The starting design is a 67-residue minibinder with three helices, set against an archaeal VapC family toxin from a type II toxin-antitoxin system.

Target sequence: MSEREPSKDFIDSSVFLGSLFDKDEKCFKYLDDLGYSGENIGFVSNLVFGEVLSNLVRREQIDEYLRIDLFKTLATLIDDALFQERLKNLKIEKEDLKRAKEIIEEIGHINDPADALLLAIAVNNNCNKFITIDKEIHEAKKRLSKRYKIVVESP

Starting design: SRRRGIIDLIRRAAKDLERLVKQLKDTDDDDDEKLAEKLQQMVEVLLYLISTDDNDDVVEFLYDIIY

Modelled complex:
């Protein structure tokens, strides 16, 4: 008798940014629900944190009150999810750099090295899904699934 | 959320990305250099967030998380 394991969902920076800046209710709801039902467990890396926080700090079209409020919201969400083990932070390894180069060379549509590295981390850690709203990554969905068995999905 | 948890997360992220920058700079690959530059910019932001500035709005925000 087999038991169903939760889906391992690697979460792209675009999902956090969509939730914070674009009032994307699907991104917000996905993150709010993450890991509670036993259907999934979330994965990120320090690169995701770097991208999200850099965007938050450098975004010019928000005032400092909003910037601080968004940082507090993000920090609370991530800290609670990590503490409750609904989200796991993956270490970036040398093998991930090798895989990222393979992805750029073989997959097509993945031209940003940072995106390639995130995908590489997800693949090397056996994530089932790569959750993103990035259209360029979605264009690579079939090739990524065929080559690596990872499913690109929207929140 | 706890100030200690978030500051530790940011510090660990900065350290990890710095390690990657060093690894990437040891090559003559243009793609590696572009990624290293992007990561270095992220490192600078992360270190800014954890730096001490008693009157900075960011520092006040991080300080409030502790309470």
């Amino acid at each position: 008798m087999s038991e169903r394991e939760p889906s391992k969902d690697f979460i792209d920076s675009s999902v956090f940014l969509g939730s914070l800046f674009d009032k994307d209710e699907k991104c917000f709801k996905y993150l709010d629900d993450l890991g509670y039902s036993g259907e999934n467990i979330g994965f990120v890396s320090n690169l995701v944190f770097g991208e999200v926080l850099s965007n938050l700090v450098r975004r010019e079209q928000i005032d400092e009150y909003l910037r601080i409020d968004l940082f507090k919201t993000l920090a609370t969400l991530i800290d609670d999810a990590l503490f409750q083990e609904r989200l796991k932070n993956l270490k970036i390894e040398k093998e991930d750099l090798k895989r990222a180069k393979e992805i750029i060379e073989e997959i097509g549509h993945i031209n940003d090295p940072a995106d390639a590295l995130l995908l590489a981390i997800a693949v090397n850690n056996n994530c089932n899904k790569f959750i993103t709203i990035d259209k360029e990554i979605h264009e690579a969905k079939k090739r990524l699934s065929k080559r690596y068995k990872i499913v690109v999905e929207s929140p | 959320s706890r100030r200690r948890g978030i500051i530790d997360l940011i510090r660990r992220a900065a350290k990890d990305l710095e390690r990657l920058v060093k690894q990437l700079k040891d090559t003559d690959d243009d793609d590696d250099e572009k990624l290293a530059e992007k990561l270095q910019q992220m490192v600078e932001v992360l270190l800014y967030l954890i730096s001490t500035d008693d009157n900075d709005d960011v520092v006040e925000f991080l300080y409030d998380i502790i309470y």

The binder's first two helices lie along a mostly helical surface that includes the target's Asn46, Phe49, Leu53 and Val57, while its third helix reaches the target's Ile68 and Phe71. Salt bridges link the binder to the target's Asp79, Lys101 and Asp112. All structures and binding outcomes here are computed rather than measured, and could be mistaken. Every swap is in the binder and is made on the best design so far.

Trial 1 makes Ile6→Met, Leu9→Arg and Leu24→Pro in the first helix. Ile6 rests on the target's Phe71, Ala75 and Asp79, Leu9 on its Phe49, and Leu24 on its Leu97. Would this variant be preferred over the starting design?

Prediction: No, the starting design binds far better. The variant finds no reliable placement. A charge against an aromatic ring and a helix-breaking proline are both plausible causes.

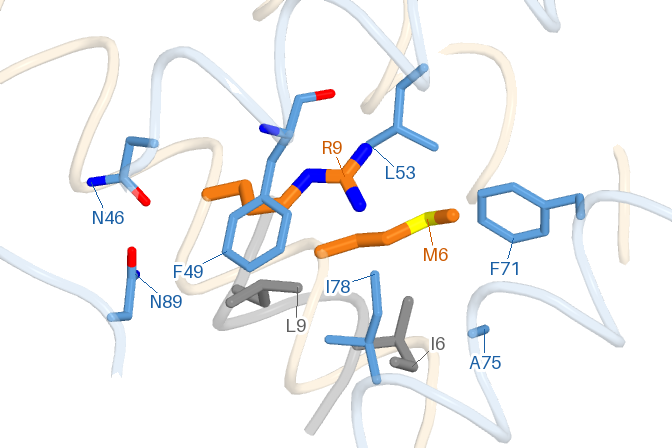
Ile6→Met and Leu9→Arg overlaid on the earlier pose near the target's Phe49 and Phe71, with old side chains gray, new ones orange and target residues blue. Only one of the repeated predictions is pictured each time, with dashes for its possible hydrogen bonds; the description keeps to bonds found in a majority of the models.

Trial 2 combines Arg19→Val, Met42→His and Val45→Phe. Arg19 hydrogen-bonds to the backbone of the target's Ile92. In the second helix, Met42 lies against the target's Leu47, Gly50 and Glu51, and Val45 against its Ser54 and Val57. Where does the variant stand?

Prediction: Far behind the starting design, with no dependable pose. Valine cannot make arginine's hydrogen bond, and the two new rings may fit poorly against the target's helix.

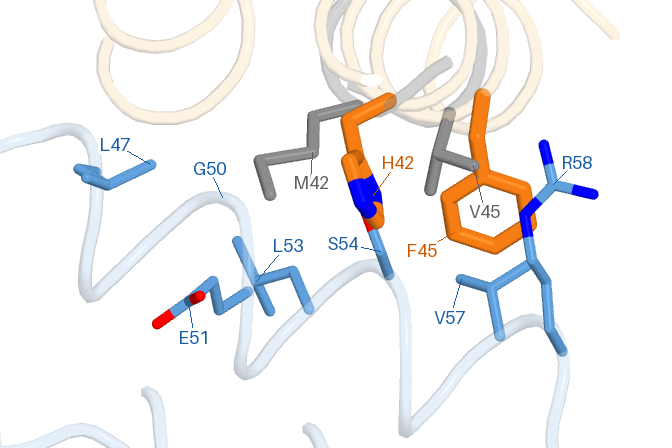
Met42→His and Val45→Phe overlaid on the earlier pose, by the target's Gly50, Ser54 and Val57.

Trial 3 tries Asp16→Asn, Met42→Leu and Ile65→Leu. Asp16 hydrogen-bonds to the target's Asn46, Met42 covers its Gly50, and Ile65 has no lasting contact. What affinity change is expected?

Prediction: A large decrease. The swaps look mild, yet the binding mode becomes uncertain. Branched leucine may not lie where slender methionine does, though the other swaps could be responsible.

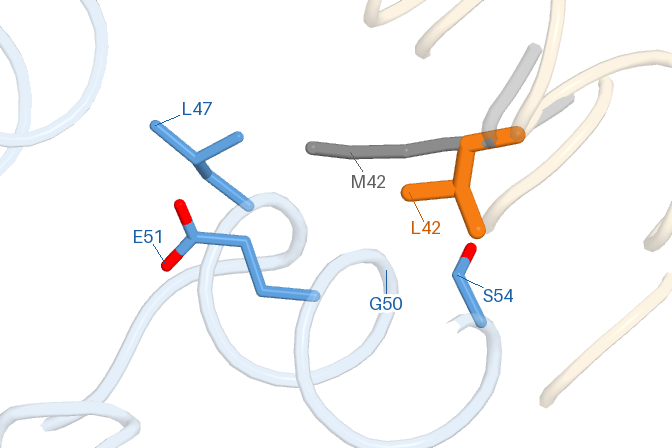
Met42→Leu overlaid on the earlier pose, by the target's Leu47, Gly50 and Glu51.

Trial 4 brings Lys38→Gly, Met42→Thr and Phe61→Gln. Lys38 pairs with the target's Asp112, Met42 spans its Leu47 to Glu51, and Phe61 leans on its Ile68. True or false: this variant and the starting design bind about equally?

Prediction: False; the variant binds far worse and has no convincing pose. It gives up a charge and two hydrophobic side chains together, so the blame cannot be divided.

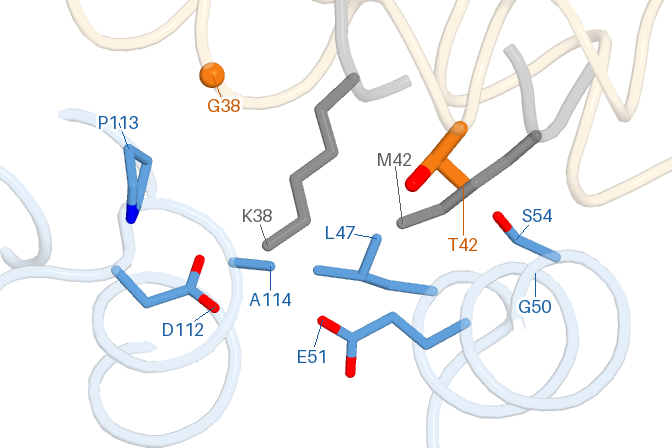
Met42→Thr and Lys38→Gly near the target's Gly50 and Asp112.

Trial 5 makes only Asp16→Glu, at the first-helix residue that hydrogen-bonds to the target's Asn46. How well does the binder bind afterward?

Prediction: Probably better than before. Glu16 keeps that bond, and also rests on the target's Ile92 and hydrogen-bonds to its backbone, although binder Ile6 loses touch with the target's Asp79. The extra methylene seems to give the same acidic group a more useful reach. This becomes the best design so far.

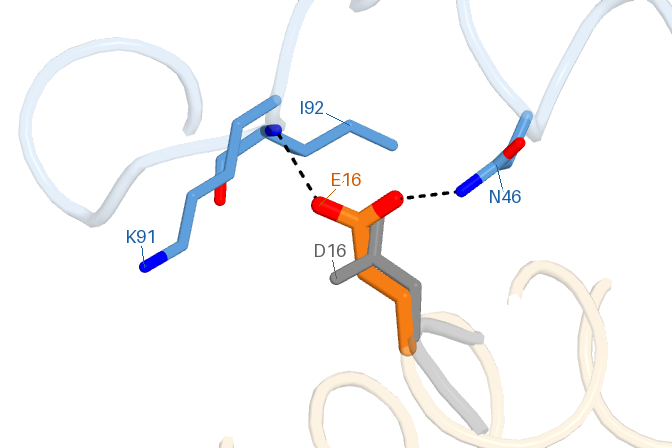
Asp16→Glu with the target's Asn46, Lys91 and Ile92.

Trial 6 is Ile10→Arg, replacing a first-helix side chain that sits on the target's Leu53. Does it improve recognition of the target?

Prediction: No, recognition worsens sharply, and no trustworthy pose emerges. A long, charged side chain is probably costly to bury in this hydrophobic patch.

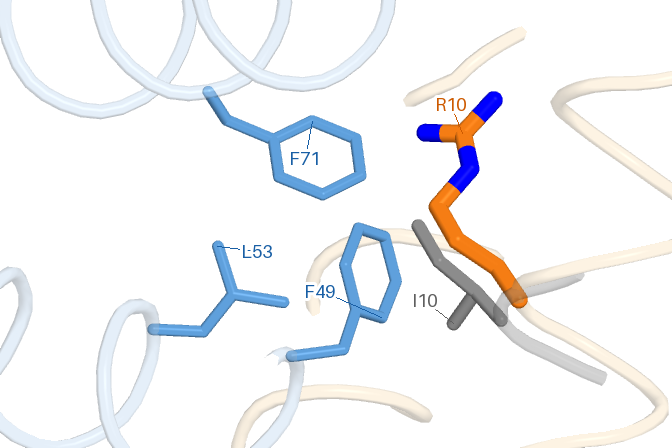
Ile10→Arg near the target's Phe49, Leu53 and Phe71.

Trial 7 pairs Asp31→Glu with Leu35→Lys in the second helix. Asp31 only grazes the target's Ile104 and Pro113, while Leu35 nestles against its Pro113 and Ala114. Would the variant be preferred over the best design so far?

Prediction: No, the best design so far binds much better. The variant cannot be placed with confidence, perhaps because lysine brings a charge to a nonpolar spot.

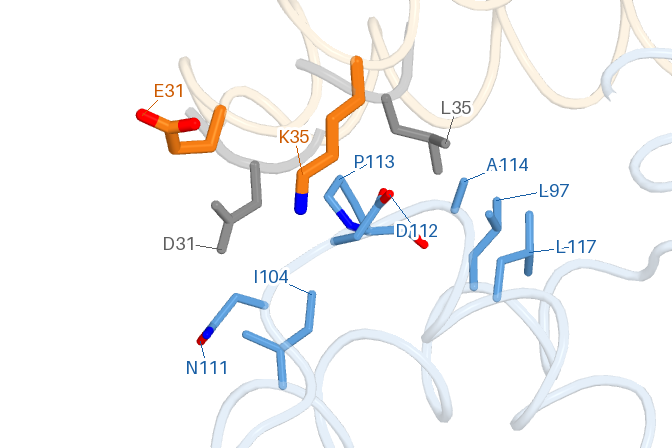
Leu35→Lys and Asp31→Glu overlaid on the earlier pose, near the target's Ile104, Pro113 and Ala114.

Trial 8 changes the same two residues beside the target's Pro113, with Asp31→Phe and Leu35→Gln. Where does this variant stand?

Prediction: Far behind the best design so far, again without a reliable pose. Polar glutamine may be a poor substitute for leucine here, though the added ring could also interfere.

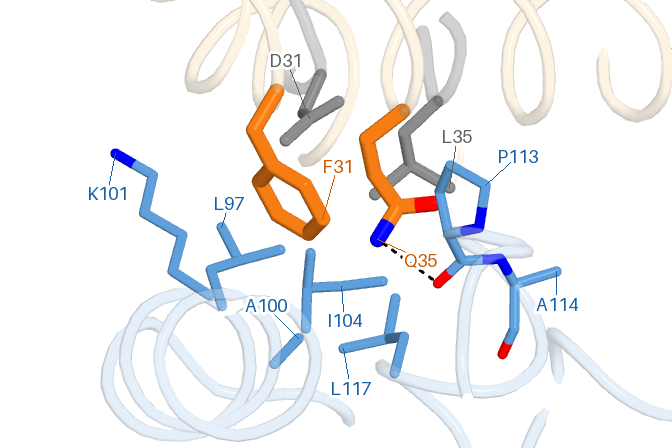
Leu35→Gln and Asp31→Phe near the target's Ile104, Pro113 and Leu117.

Trial 9 combines Asp32→Asn, Leu35→Phe and Phe61→Met. Asp32 forms a salt bridge with the target's Lys101, Leu35 meets its Pro113 and Ala114, and Phe61 its Ile68. What affinity change is expected?

Prediction: A steep decrease, with the placement left uncertain. Position 35 may need leucine's size as well as its hydrophobicity, but it has never been changed alone, and a charge pair is removed too.

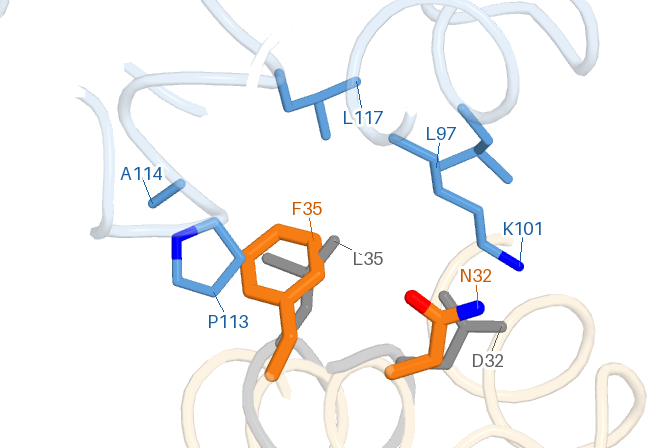
Leu35→Phe and Asp32→Asn overlaid on the earlier pose, near the target's Lys101 and Pro113.

Trial 10 makes Asp32→Thr and Lys38→His. Asp32 pairs with the target's Lys101, while Lys38 pairs with its Asp112 and lies against its Ala114. True or false: binding stays about the same?

Prediction: False; the variant binds worse. Thr32 makes no lasting contact, and His38 hydrogen-bonds to the target's Glu51 instead. That bond apparently cannot replace the lost salt bridges.

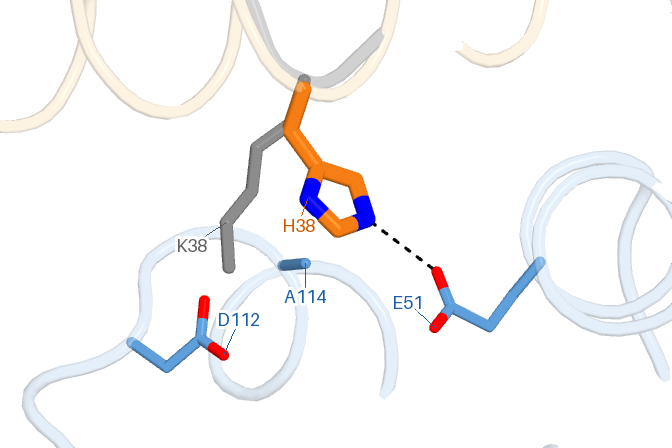
Lys38→His with the target's Glu51, Asp112 and Ala114.

Trial 11 tries Ile6→Phe and Asp64→Lys. Ile6 now rests on the target's Ala75, and Asp64, in the third helix, has no regular partner. How well does the binder bind afterward?

Prediction: Probably much better than before. Phe6 spreads across the target's Leu53, Ala75, Ile78 and Asp79, while Lys64 stays out of steady contact. The ring likely fills space that isoleucine leaves open, although the charge reversal may contribute. Both swaps join Glu16 in the best design so far.

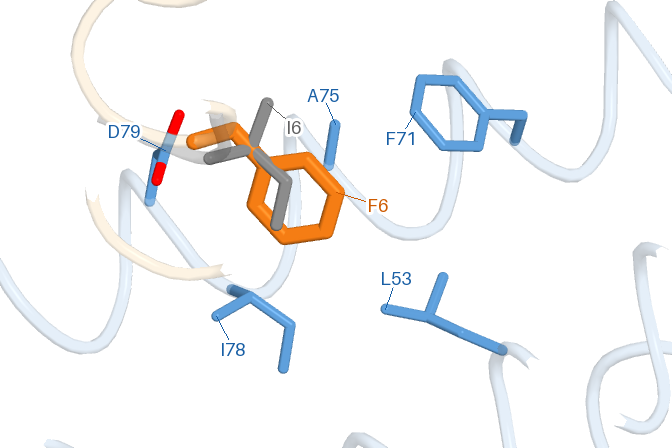
Ile6→Phe among the target's Leu53, Phe71, Ala75, Ile78 and Asp79.

Trial 12 is Arg2→Gln, in the binder's N-terminal loop, where the arginine now pairs with the target's Asp80. Does recognition improve?

Prediction: No, it worsens greatly. Gln2 merely brushes the target's Asp79, though binder Lys38 regains contact with the target's Ala114. Removing positive charge beside this acidic patch is the likely cost.

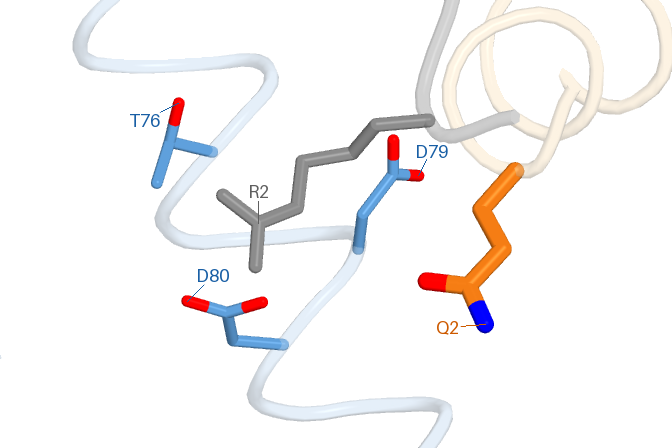
Arg2→Gln near the target's Thr76, Asp79 and Asp80.

Trial 13 combines Arg2→Lys, Gln23→Glu and Phe61→Leu. Arg2 pairs with the target's Asp80, Gln23 skims its Lys94 and Leu97, and Phe61 leans on its Ile68. Would the variant be preferred over the best design so far?

Prediction: Yes, it binds better. Leu61 reaches the target's Phe71 as well as Ile68, and Glu23 stays in light contact. Lys2 only grazes the target's Phe83, yet keeps the loop's charge, which may matter more than one particular salt bridge. No single swap can claim the gain, and all three carry forward.

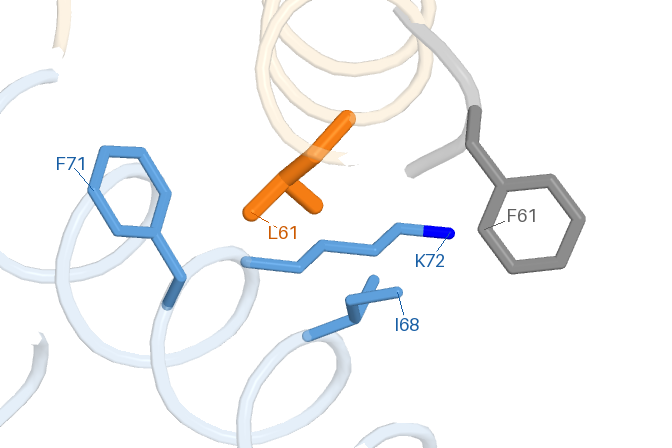
Phe61→Leu by the target's Ile68, Phe71 and Lys72, with the old binder overlaid on the new pose.

Trial 14 is Leu17→Ala, shortening a first-helix side chain that lies against the target's Asn46. Where does the variant stand?

Prediction: Far behind the best design so far, with no dependable pose. Alanine probably leaves a gap at the interface or loosens the binder's own helix packing.

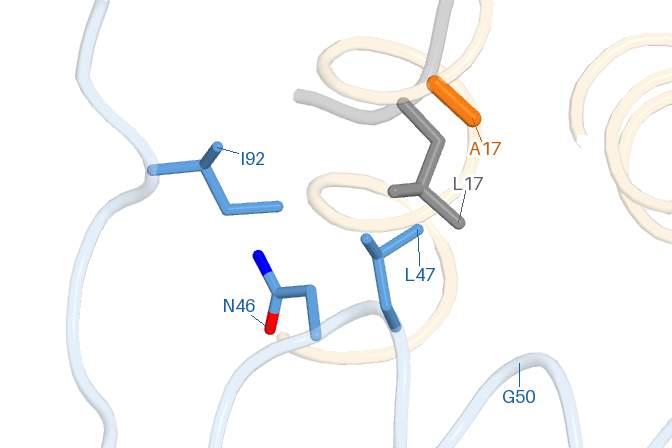
Leu17→Ala near the target's Asn46, Leu47, Gly50 and Ile92.

Trial 15 pairs Ala13→Ile with Lys38→Gln. Ala13 sits against the target's Asn46, and Lys38 forms a salt bridge with its Asp112. What affinity change is expected?

Prediction: A large decrease. Ile13 adds contact with the target's Phe49, and Gln38 hydrogen-bonds to its Asp112 and Ala114 backbone. However, binder Phe6 and Ile10 leave the target's Leu53, and Phe6 also leaves its Ile78, suggesting that the first helix has shifted.

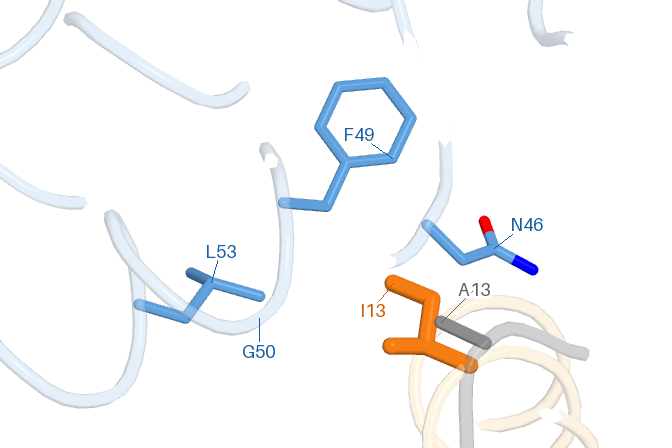
Ala13→Ile near the target's Asn46, Phe49, Gly50 and Leu53.

Trial 16 is Asp32→Tyr, replacing the second-helix partner of the target's Lys101. True or false: binding stays about the same?

Prediction: False; the variant binds worse. Tyr32 lies along the target's Leu97 and Lys101 and hydrogen-bonds to the Leu97 backbone, but the salt bridge is gone. Binder Asp31 also ends up near the target's like-charged Glu105. Charge pairing seems worth more here than added surface.

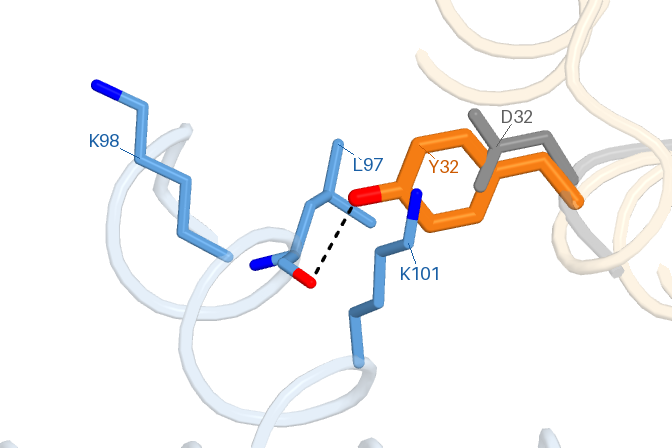
Asp32→Tyr with the target's Leu97, Lys98 and Lys101.

Trial 17 makes Ala13→Ile alone, against the target's Asn46. How well does the binder bind afterward?

Prediction: Probably far less well than before. Ile13 again reaches the target's Phe49, while binder Phe6, Leu9 and Ile10 lose the target's Ile78, Phe49 and Leu53, respectively. This swap suffices for a large loss, likely by wedging the first helix away.

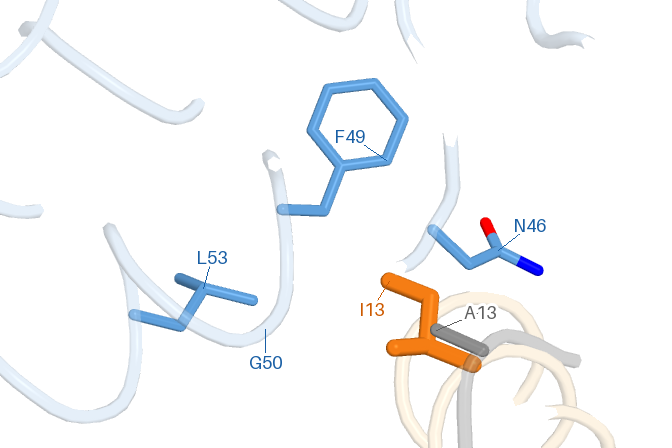
Ala13→Ile beside the target's Asn46, Phe49, Gly50 and Leu53.

Trial 18 is Leu20→Phe, where the first helix rests on the target's Ile92. Does recognition improve?

Prediction: No, it worsens. Phe20 still rests on Ile92, so the contacts offer no explanation, though the ring may be too bulky.

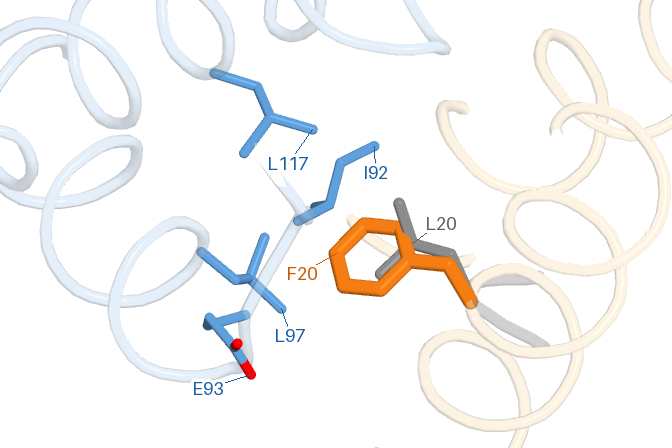
Leu20→Phe near the target's Ile92, Leu97 and Leu117.

Trial 19 combines Leu20→Val, Lys22→Asp and Lys38→Gln. Leu20 touches the target's Ile92, Lys22 has no steady partner, and Lys38 pairs with the target's Asp112. Would the variant be preferred over the best design so far?

Prediction: No; neither binds better, and the swaps are not kept. Val20 touches the target's Ile92 and Leu97, Asp22 stays free, and Gln38 hydrogen-bonds to the target's Asp112. These substitutes appear adequate, although gains and losses could be cancelling.

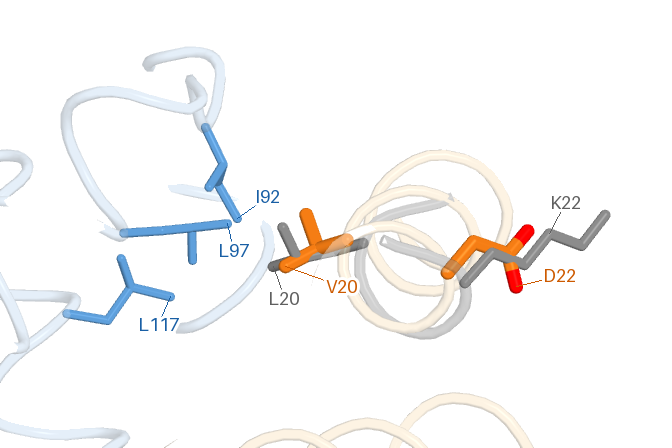
Leu20→Val and Lys22→Asp, shown with the target's Ile92, Leu97 and Leu117.

The overall best design comes from trial 13 and is predicted to bind far better than the start, with a confidently modelled interface. It carries Arg2→Lys, Ile6→Phe, Asp16→Glu, Gln23→Glu, Phe61→Leu and Asp64→Lys.

Final design: SKRRGFIDLIRRAAKELERLVKELKDTDDDDDEKLAEKLQQMVEVLLYLISTDDNDDVVELLYKIIY

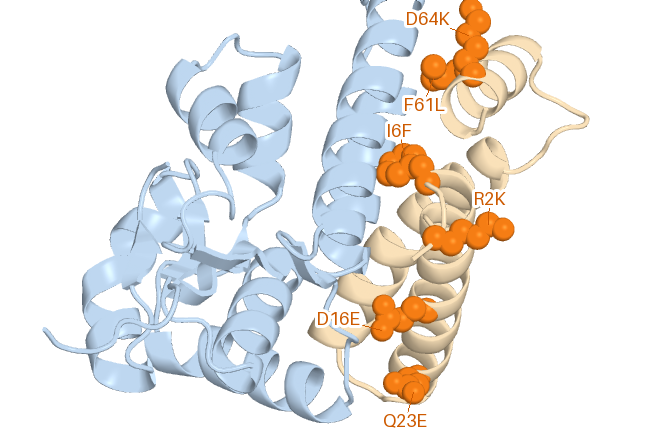
The final complex, with the target pale blue, the binder pale orange and side chains that differ from the start as orange spheres.

Against this target, the predictions favor a closely fitted hydrophobic face. Binder Phe6 covers the patch around the target's Leu53, Phe71 and Ile78, with Ile10 beside it. By the target's Asn46, position 13 does best small, Leu17 keeps its bulk, and Glu16 reaches across to the target's Ile92. A modest aliphatic side chain suits position 20. Leu35, Met42 and Leu61 are also favored, though they were only tested alongside other swaps.

Around that face, the predictions favor complementary charges: a positive N-terminal loop near the target's Asp79 and Asp80, where binder Arg3 makes the final salt bridges, and Asp32 opposite the target's Lys101. Lysine, or perhaps glutamine, suits position 38 facing the target's Asp112. They disfavor burying a charge at position 10, adding bulk at 13 or 20, trimming 17, and removing the charge at 2 or 32.